User: The target is a DUF2059 domain-containing protein from Hyphomicrobiales.

Target sequence: MKITKWIKGGVLAIAVTGATMTASMAQEVTESHLEAARKAITAIEATARFDEILPNVALRITSQMIGNNPDLETQINEIVDTETLALVSRRADLEKEAALVYAKSISEADLNAIAAFYSSDAGKALLNNGAILAREVQQAAAVWQRGIERDLLENVNEKLKEVAPRSVDDKTDDAAETKTE

Starting minibinder: SGDTPEVRARKRKEIKEELRQFEKVPGYHVYKRLKRIYEAIVKVKGGKISDNQEIDRLTNIKTQVLKELRK

Predicted complex (target, then binder):
């Protein structure tokens, strides 16, 4: 029974240590770090693709509610318009959450360097061409992959003939030649 | 896109002209609603968006208007 008291004391100490370490990690994100993250997010347009969410959700909900209540079309349109516009300010919450994500993963110095680069003409050129470059490189990679697969298969088969001349290809070729002949 | 500033300006003009044609057809209420919502979003973002963001916005509006017209 004395062991039970000792174990309880140890468990309490572990819990306190764990909570302390978590609190210390949370305090490493300063306001200047968050500001660097906001600048970087703006420069790379990291959250811009989400601007269509609220408009598209508003249309989807409107269509669903009118479908269920066709006599209320005018009222539904007016209510969705009002409530959608009231939610637009929540866009700032998304930007804040994105800033926290970036600050937790990327140093303040690197975030400032990212913001500086992507605000430059070269950075903007890279950002503006990003989608087409990625697509065209992917197409080139697909062509390259087909050639690699073809050549690797051929080269492996040739090397297998050198290591086991009758057990891989000669068995297949001999069986075909025997049936033909 | 690998578009120059001149190409982006032409894309914006073309999409805006297409959307003006929808002002005369049943898709107008979708266009008007989305325009209002997007203008509110732009204001919350400080009133400045890049050319690519504007093109994306106009493209989504066009997509949704075309969906409405197919009903």
């Amino acid at each position: 029974m004395k062991i039970t008291k000792w174990i309880k004391g140890g468990v309490l100490a572990i819990a306190v240590t764990g909570a302390t370490m978590t609190a210390s990690m949370a305090q490493e994100v300063t306001e200047s770090h968050l500001e660097a993250a906001r600048k970087a997010i703006t420069a790379i347009e990291a959250t811009a693709r989400f601007d269509e969410i609220l408009p598209n959700v508003a249309l989807r909900i409107t269509s669903q509610m009118i479908g269920n209540n066709p006599d209320l079309e005018t009222q539904i349109n007016e209510i969705v318009d009002t409530e959608t516009l009231a939610l637009v300010s929540r866009r700032a919450d998304l930007e804040k959450e994105a800033a926290l994500v970036y600050a937790k993963s990327i140093s303040e110095a690197d975030l400032n360097a990212i913001a500086a680069f992507y605000s430059s003409d070269a950075g903007k050129a890279l950002l503006n061409n990003g989608a087409i470059l990625a697509r065209e490189v992917q197409q080139a990679a697909a062509v390259w992959q087909r050639g690699i697969e073809r050549d690797l298969l051929e080269n492996v088969n040739e090397k297998l003939k050198e290591v086991a001349p009758r057990s891989v290809d000669d068995k297949t070729d001999d069986a075909a030649e025997t049936k033909t002949e | 896109s690998g578009d120059t500033p001149e190409v982006r300006a032409r894309k914006r003009k073309e999409i805006k002209e297409e959307l003006r044609q929808f002002e005369k057809v049943p898709g107008y209420h979708v266009y008007k609603r989305l325009k209002r919502i997007y203008e509110a979003i732009v204001k919350v973002k400080g009133g400045k968006i890049s050319d690519n963001q504007e093109i994306d916005r106009l493209t989504n509006i066009k997509t949704q208007v075309l969906k409405e017209l197919r009903k």

Advisor: Every structure and binding outcome here comes from a model's assessment of the interface, not from measurement.

User: What do p.Lys45Asn and p.Asn60Gln do in the first trial?

Advisor: Predicted binding is reduced. Binder Lys45, on helix 2, forms a salt bridge with target Asp51, despite the like charge of target Arg91 nearby; asparagine offers only a hydrogen bond. On helix 3, Gln60 rests against target Glu52 instead of hydrogen-bonding to Asn56. Either loss could matter, and the starting design remains the incumbent, the best so far.

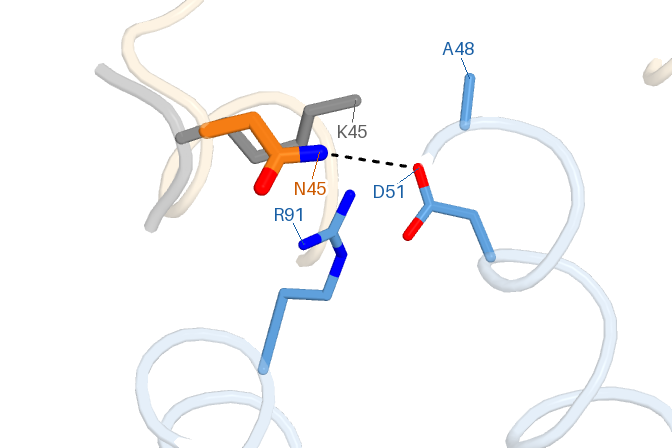
The p.Lys45Asn site with target Ala48, Asp51 and Arg91, showing the old side chain in gray, the new in orange and target residues in blue. Throughout, dashed lines are the polar contacts of just the one model drawn; the text counts only contacts that most of the models share.

User: What about p.Tyr38Asp?

Advisor: Predicted binding is greatly reduced, and the binder can no longer be placed reliably. Its Tyr38, on helix 2, lies against target Asp51 and Pro55. Aspartate removes that broad ring and brings negative charge to an acidic patch, both plausible reasons for the drop.

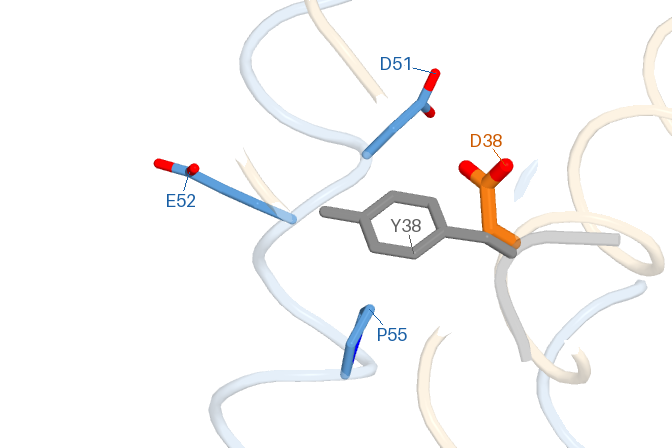
The p.Tyr38Asp mutation with target Asp51, Glu52 and Pro55.

User: And p.Ser50Asn with p.Asn60Tyr?

Advisor: The pair reduces predicted binding. Binder Ser50, in a loop, hydrogen-bonds to target Glu45, whereas asparagine only grazes Glu45 and Asn128. Tyr60 keeps the hydrogen bond to target Asn56 and adds packing, but elsewhere binder Ile41 loses target Val88. The two mutations' effects cannot be separated.

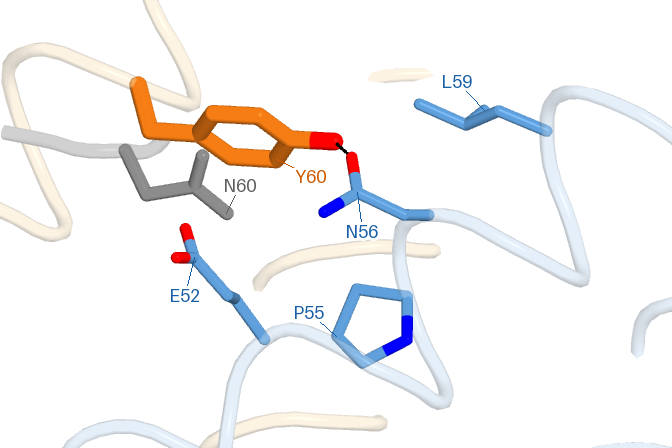
The p.Asn60Tyr mutation with target Glu52, Pro55, Asn56 and Leu59.

User: How does p.Lys71Ser fare?

Advisor: Predicted binding is improved, making this the incumbent. The binder's last residue gives up its hydrogen bond to target Ser63, and the pose shifts. Binder Ile37 gains target Leu85 and Ile41 gains Leu54, while Val30 leaves Leu59 and Arg33 loses its bonds to Thr62 and Asp81. The new hydrophobic packing may outweigh those losses, though serine itself makes no lasting contact.

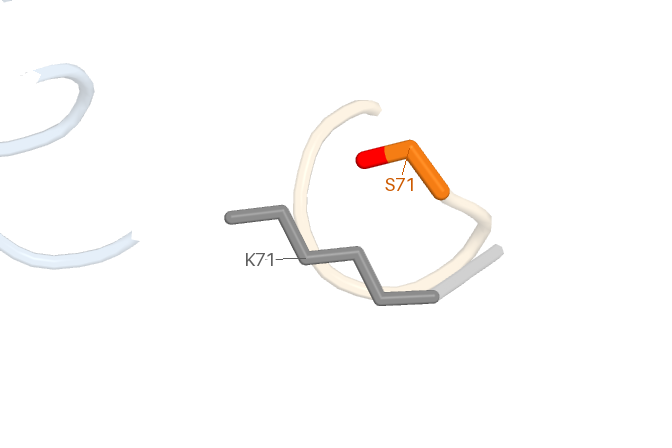
The p.Lys71Ser mutation, with the old binder laid onto the new pose and no target residue close enough to draw.

User: What happens with p.Val42Ile and p.Ser71Lys?

Advisor: Predicted binding is essentially unchanged, so the incumbent stays. Binder Val42, on helix 2, only brushes target Asp51, and isoleucine has no stable partner. Lys71 recovers target Ser63, and binder Val30 and Arg33 regain Leu59 and Thr62, but the packing against Leu54 and Leu85 goes. The exchange seems roughly even.

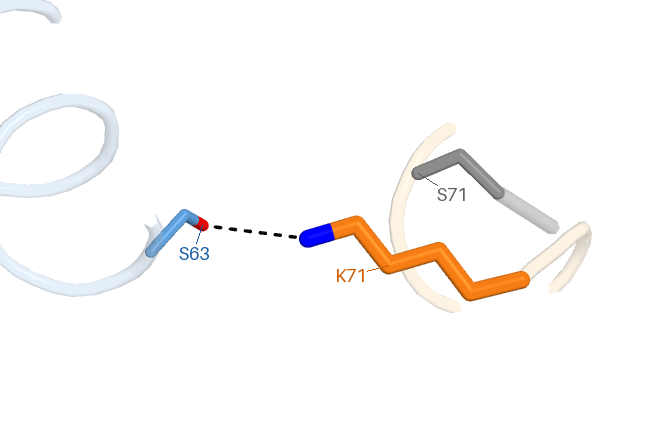
The p.Ser71Lys mutation with target Ser63, the old binder laid onto the new pose.

User: Next, p.Arg57Ile with p.Asn60His?

Advisor: These leave predicted binding about unchanged and are not kept. On binder helix 3, Arg57 touches target Arg49 and forms a salt bridge with Glu52; isoleucine does neither. His60 stays against Glu52 but moves its hydrogen bond from there to target Asn56. The pose shifts too, so new contacts may offset the lost bridge.

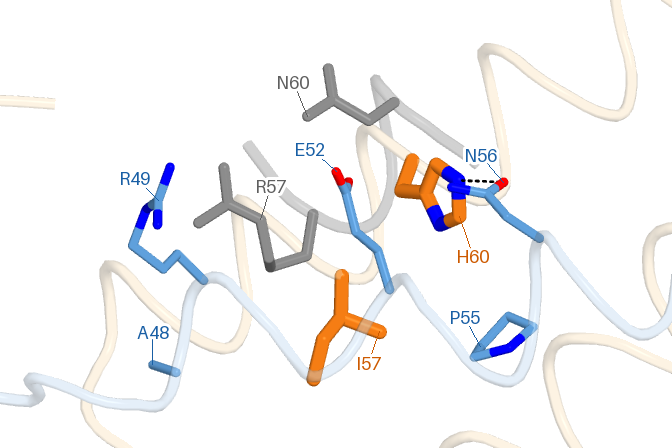
The p.Arg57Ile and p.Asn60His mutations with target Ala48, Arg49, Glu52, Pro55 and Asn56.

User: What follows from p.Ile37Gln and p.Ile41Thr?

Advisor: A large reduction in predicted binding, with no dependable docking position. Binder Ile37 nestles against target Leu54, Pro55, Thr84 and Leu85, while Ile41, a helical turn along, meets Asp51, Leu54, Val88 and Arg91. Polar replacements probably suit this largely hydrophobic surface poorly, though neither is tested alone.

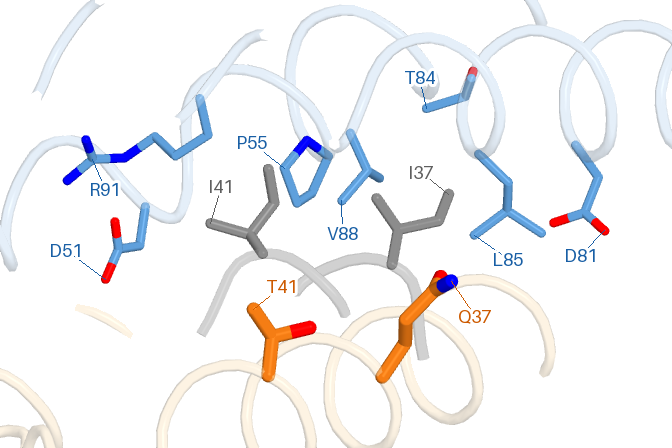
The p.Ile37Gln and p.Ile41Thr variant laid onto the earlier pose, with target Asp51, Pro55, Asp81, Thr84, Leu85, Val88 and Arg91.

User: How about p.Phe22Leu with p.Val42Ile?

Advisor: Here predicted binding is reduced. Binder position 22, on helix 1, has no persistent target contact with either side chain, and Ile42 loses valine's faint touch on target Asp51. The pose shifts away from target Leu54 and Leu85 and toward Leu59 and Thr62. Similar shifts appear in neutral trials, so the contacts do not explain the decline.

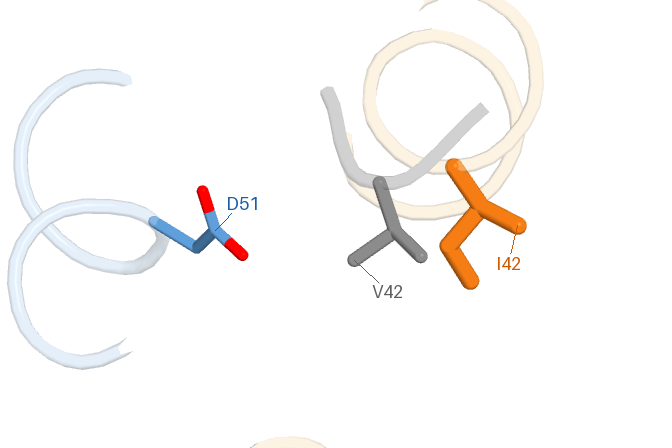
The p.Val42Ile mutation with target Asp51.

User: And p.Phe22Leu with p.Pro26Gly?

Advisor: This combination improves predicted binding and becomes the incumbent, retaining Ser71. Neither binder position engages the target steadily, before or after. The pose again gives up target Leu54 and Leu85, with binder Val30 meeting Leu59 and Arg33 both touching and hydrogen-bonding to Thr62. Glycine might let the loop before helix 2 settle more comfortably, but the contacts cannot establish that, and it is not tested alone.

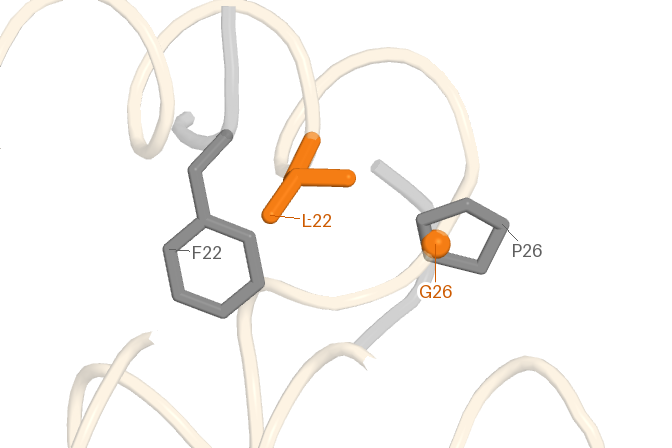
The p.Phe22Leu and p.Pro26Gly mutations, with the old binder laid onto the new pose and no target residue close enough to draw.

User: What do p.Leu34Tyr and p.Lys45Ala do?

Advisor: Predicted binding is sharply reduced. Binder Leu34, on helix 2, sits against target Pro55 and Leu59; tyrosine keeps both and adds a hydrogen bond to Asn56. Ala45 touches target Arg91 but cannot form the salt bridge to Asp51, and binder Ile41 slips off Pro55. The missing charge, the bulkier ring or both may be responsible.

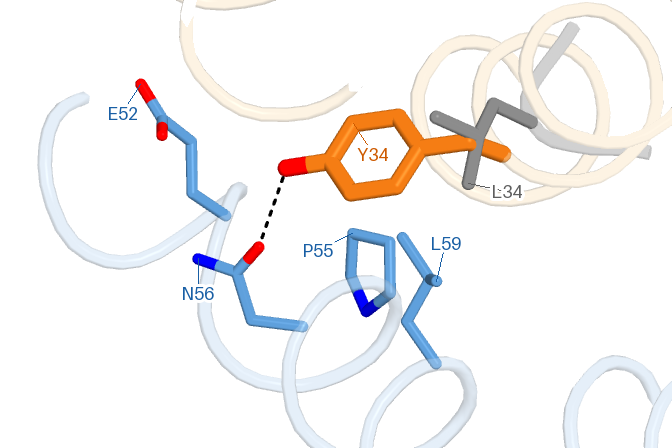
The p.Leu34Tyr mutation with target Glu52, Pro55, Asn56 and Leu59.

User: What about p.Gly2Ala with p.Tyr38Gly?

Advisor: Again, predicted binding is greatly reduced. Binder position 2 only skims target Asn129 either way, whereas Gly38 loses all of tyrosine's packing against target Asp51, Glu52 and Pro55. Together with the aspartate trial, this suggests the ring itself matters, although glycine may also loosen the helix.

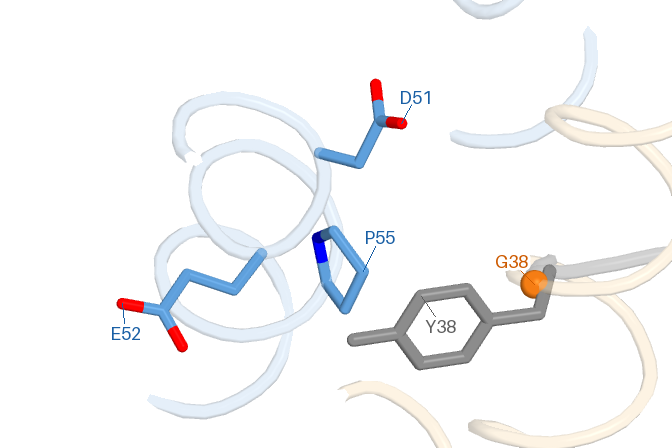
The p.Tyr38Gly mutation with target Asp51, Glu52 and Pro55.

User: How do p.Val42Ile and p.Ser71Lys fare on the present incumbent?

Advisor: Predicted binding is improved, and both are carried forward. Binder Lys71 restores the hydrogen bond to target Ser63, while position 42 has no regular contact before or after. Binder Gln64 gains target Asn56, and Arg33 loses Val80. This pair was neutral before Leu22 and Gly26 arrived; perhaps the Ser63 bond now comes without the cost of a pose shift.

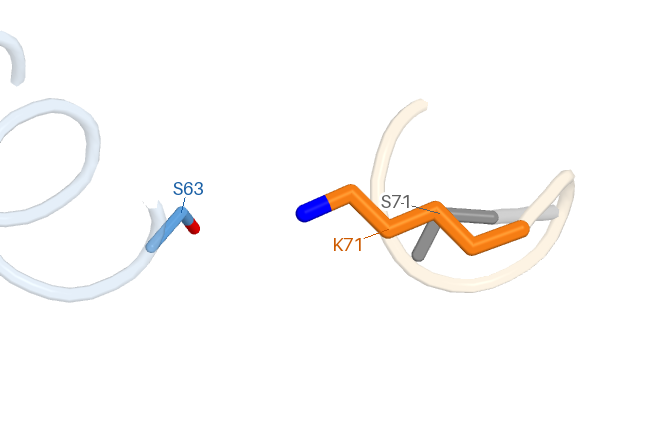
The p.Ser71Lys mutation with target Ser63.

User: And p.Glu39Asp alone?

Advisor: Predicted binding is effectively unchanged, and the incumbent stands. Neither acid at this helix 2 position holds on to the target, so shortening it plausibly matters little. Binder Gln64 loses target Asn56 at no evident cost.

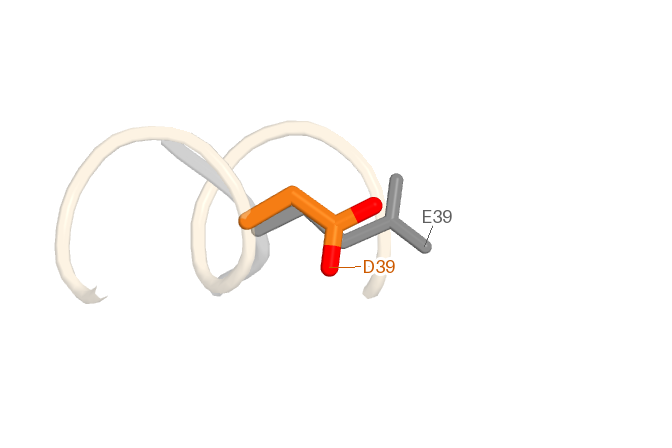
The p.Glu39Asp mutation, with no target residue close enough to draw.

User: What about p.Lys13Arg and p.Asn60His?

Advisor: They also leave predicted binding about unchanged and are not adopted. Binder position 13, on helix 1, stays positive and without a target partner. His60 reproduces asparagine's packing against target Glu52 and hydrogen bond to Asn56, which may explain the tolerance. Binder Lys71 loses target Ser63, suggesting that bond is dispensable.

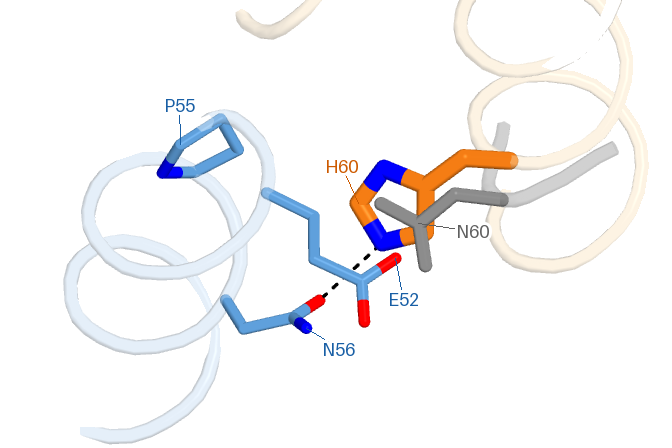
The p.Asn60His mutation with target Glu52, Pro55 and Asn56.

User: What comes of p.Arg8His with p.Ile41Leu?

Advisor: Predicted binding is severely reduced, leaving the binder's placement uncertain. In the incumbent, Arg8 on helix 1 reaches target Asn128, and Ile41 fits against target Asp51, Pro55 and Val88. Leucine is also hydrophobic but branches differently, so shape may matter here. The shorter histidine could equally contribute.

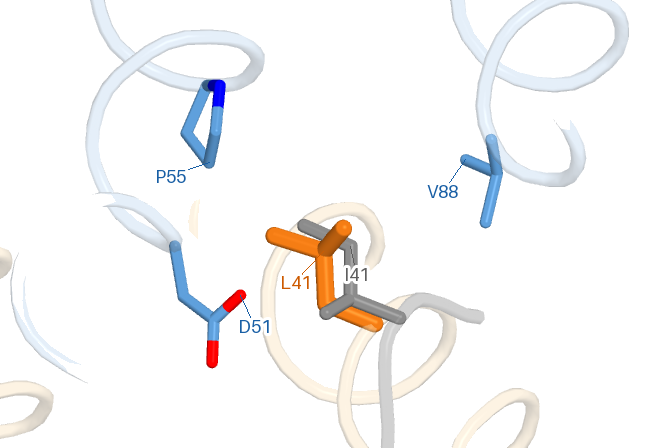
The p.Ile41Leu variant laid onto the earlier pose, with target Asp51, Pro55 and Val88.

User: And p.Arg8Ile with p.Arg36Val?

Advisor: These reduce predicted binding. Binder Ile8 lacks arginine's contact with target Asn128, and binder Asp3 and Asn52 lose that residue too. On helix 2, Val36 trades arginine's salt bridge with target Asp81 for packing against Leu85. Both sites may prefer long polar side chains, but the trial cannot apportion the loss.

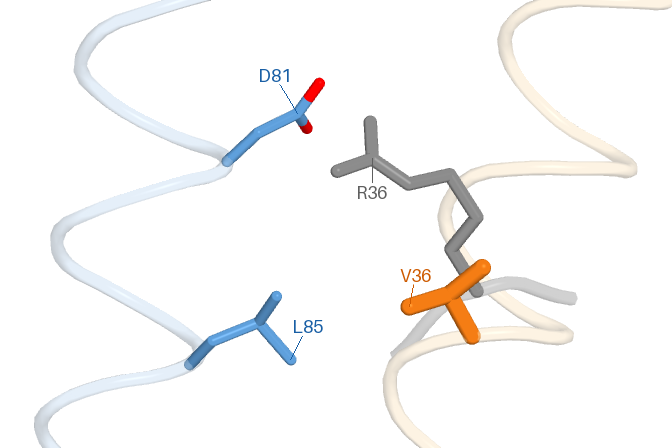
The p.Arg36Val mutation with target Asp81 and Leu85.

User: What does p.Asn52Ser do?

Advisor: Predicted binding is reduced by this single mutation. Binder Asn52, on helix 3, hydrogen-bonds to target Asn128. Serine, probably too short to reach, only brushes target Glu45. Binder Asp3 also loses its backbone hydrogen bond and packing with target Asn129, suggesting these neighboring contacts support each other.

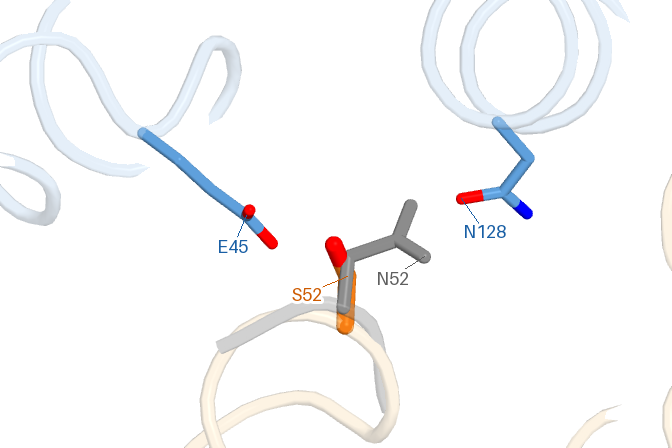
The p.Asn52Ser mutation with target Glu45 and Asn128.

User: How about p.Leu34Ala and p.Lys45Glu?

Advisor: The result is reduced predicted binding. Binder Ala34 loses target Leu59 and scarcely reaches Pro55. Binder Glu45 forms a salt bridge with target Arg91 but now faces the like charge of Asp51, and binder Ile41 loses Pro55. The reversed charge pairing apparently cannot make up for these losses, though its own effect is not isolated.

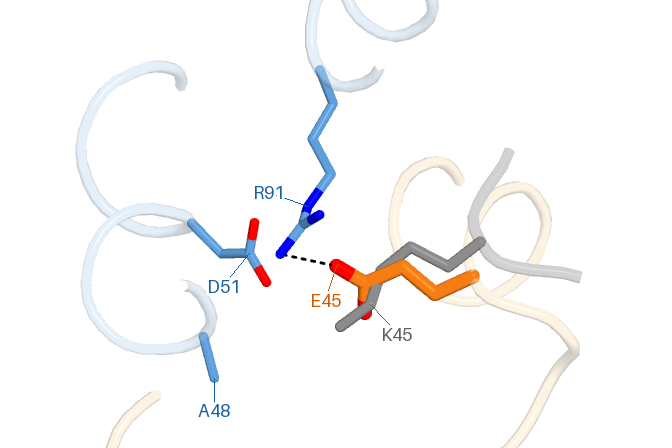
The p.Lys45Glu mutation with target Ala48, Asp51 and Arg91.

User: Which design is best overall, and what does this target want?

Advisor: The incumbent from the twelfth trial, with a confidently modelled interface and greatly improved predicted binding over the start. It carries p.Phe22Leu, p.Pro26Gly and p.Val42Ile, with position 71 back to lysine. None of the three steadily touches the target, so their benefit is presumably indirect.

Final sequence: SGDTPEVRARKRKEIKEELRQLEKVGGYHVYKRLKRIYEAIIKVKGGKISDNQEIDRLTNIKTQVLKELRK

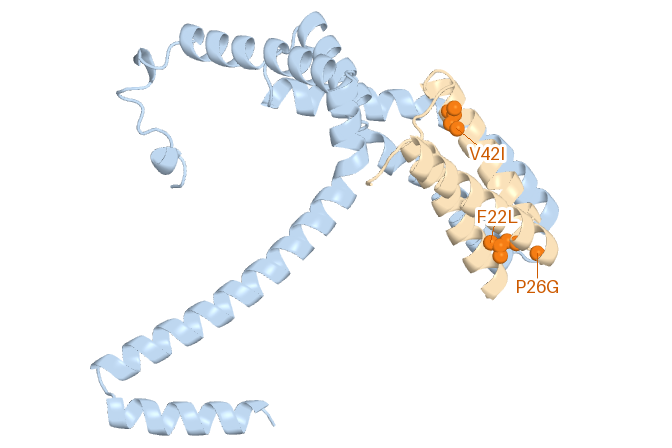
The final complex, with the target pale blue, the binder pale orange and side chains that differ from the start as orange spheres.

The predictions favor a hydrophobic face on binder helix 2: Leu34 against target Pro55 and Leu59, Ile37 against Pro55 and Thr84, Ile41 against Asp51, Pro55 and Val88, and the Tyr38 ring over Asp51, Glu52 and Pro55. Around it, they favor positive binder residues facing target acids, with Arg33 and Arg36 at Asp81 and Lys45 at Asp51. Binder Asn52 and Arg8 reach target Asn128, and either asparagine or histidine at binder position 60 suits target Asn56.

They disfavor removing the ring at binder position 38 or shortening Asn52. On the less certain evidence of paired mutations, they also disfavor polar residues at binder positions 37 and 41, reshaping Leu34 or Ile41, and removing the positive charges at 8, 36 and 45.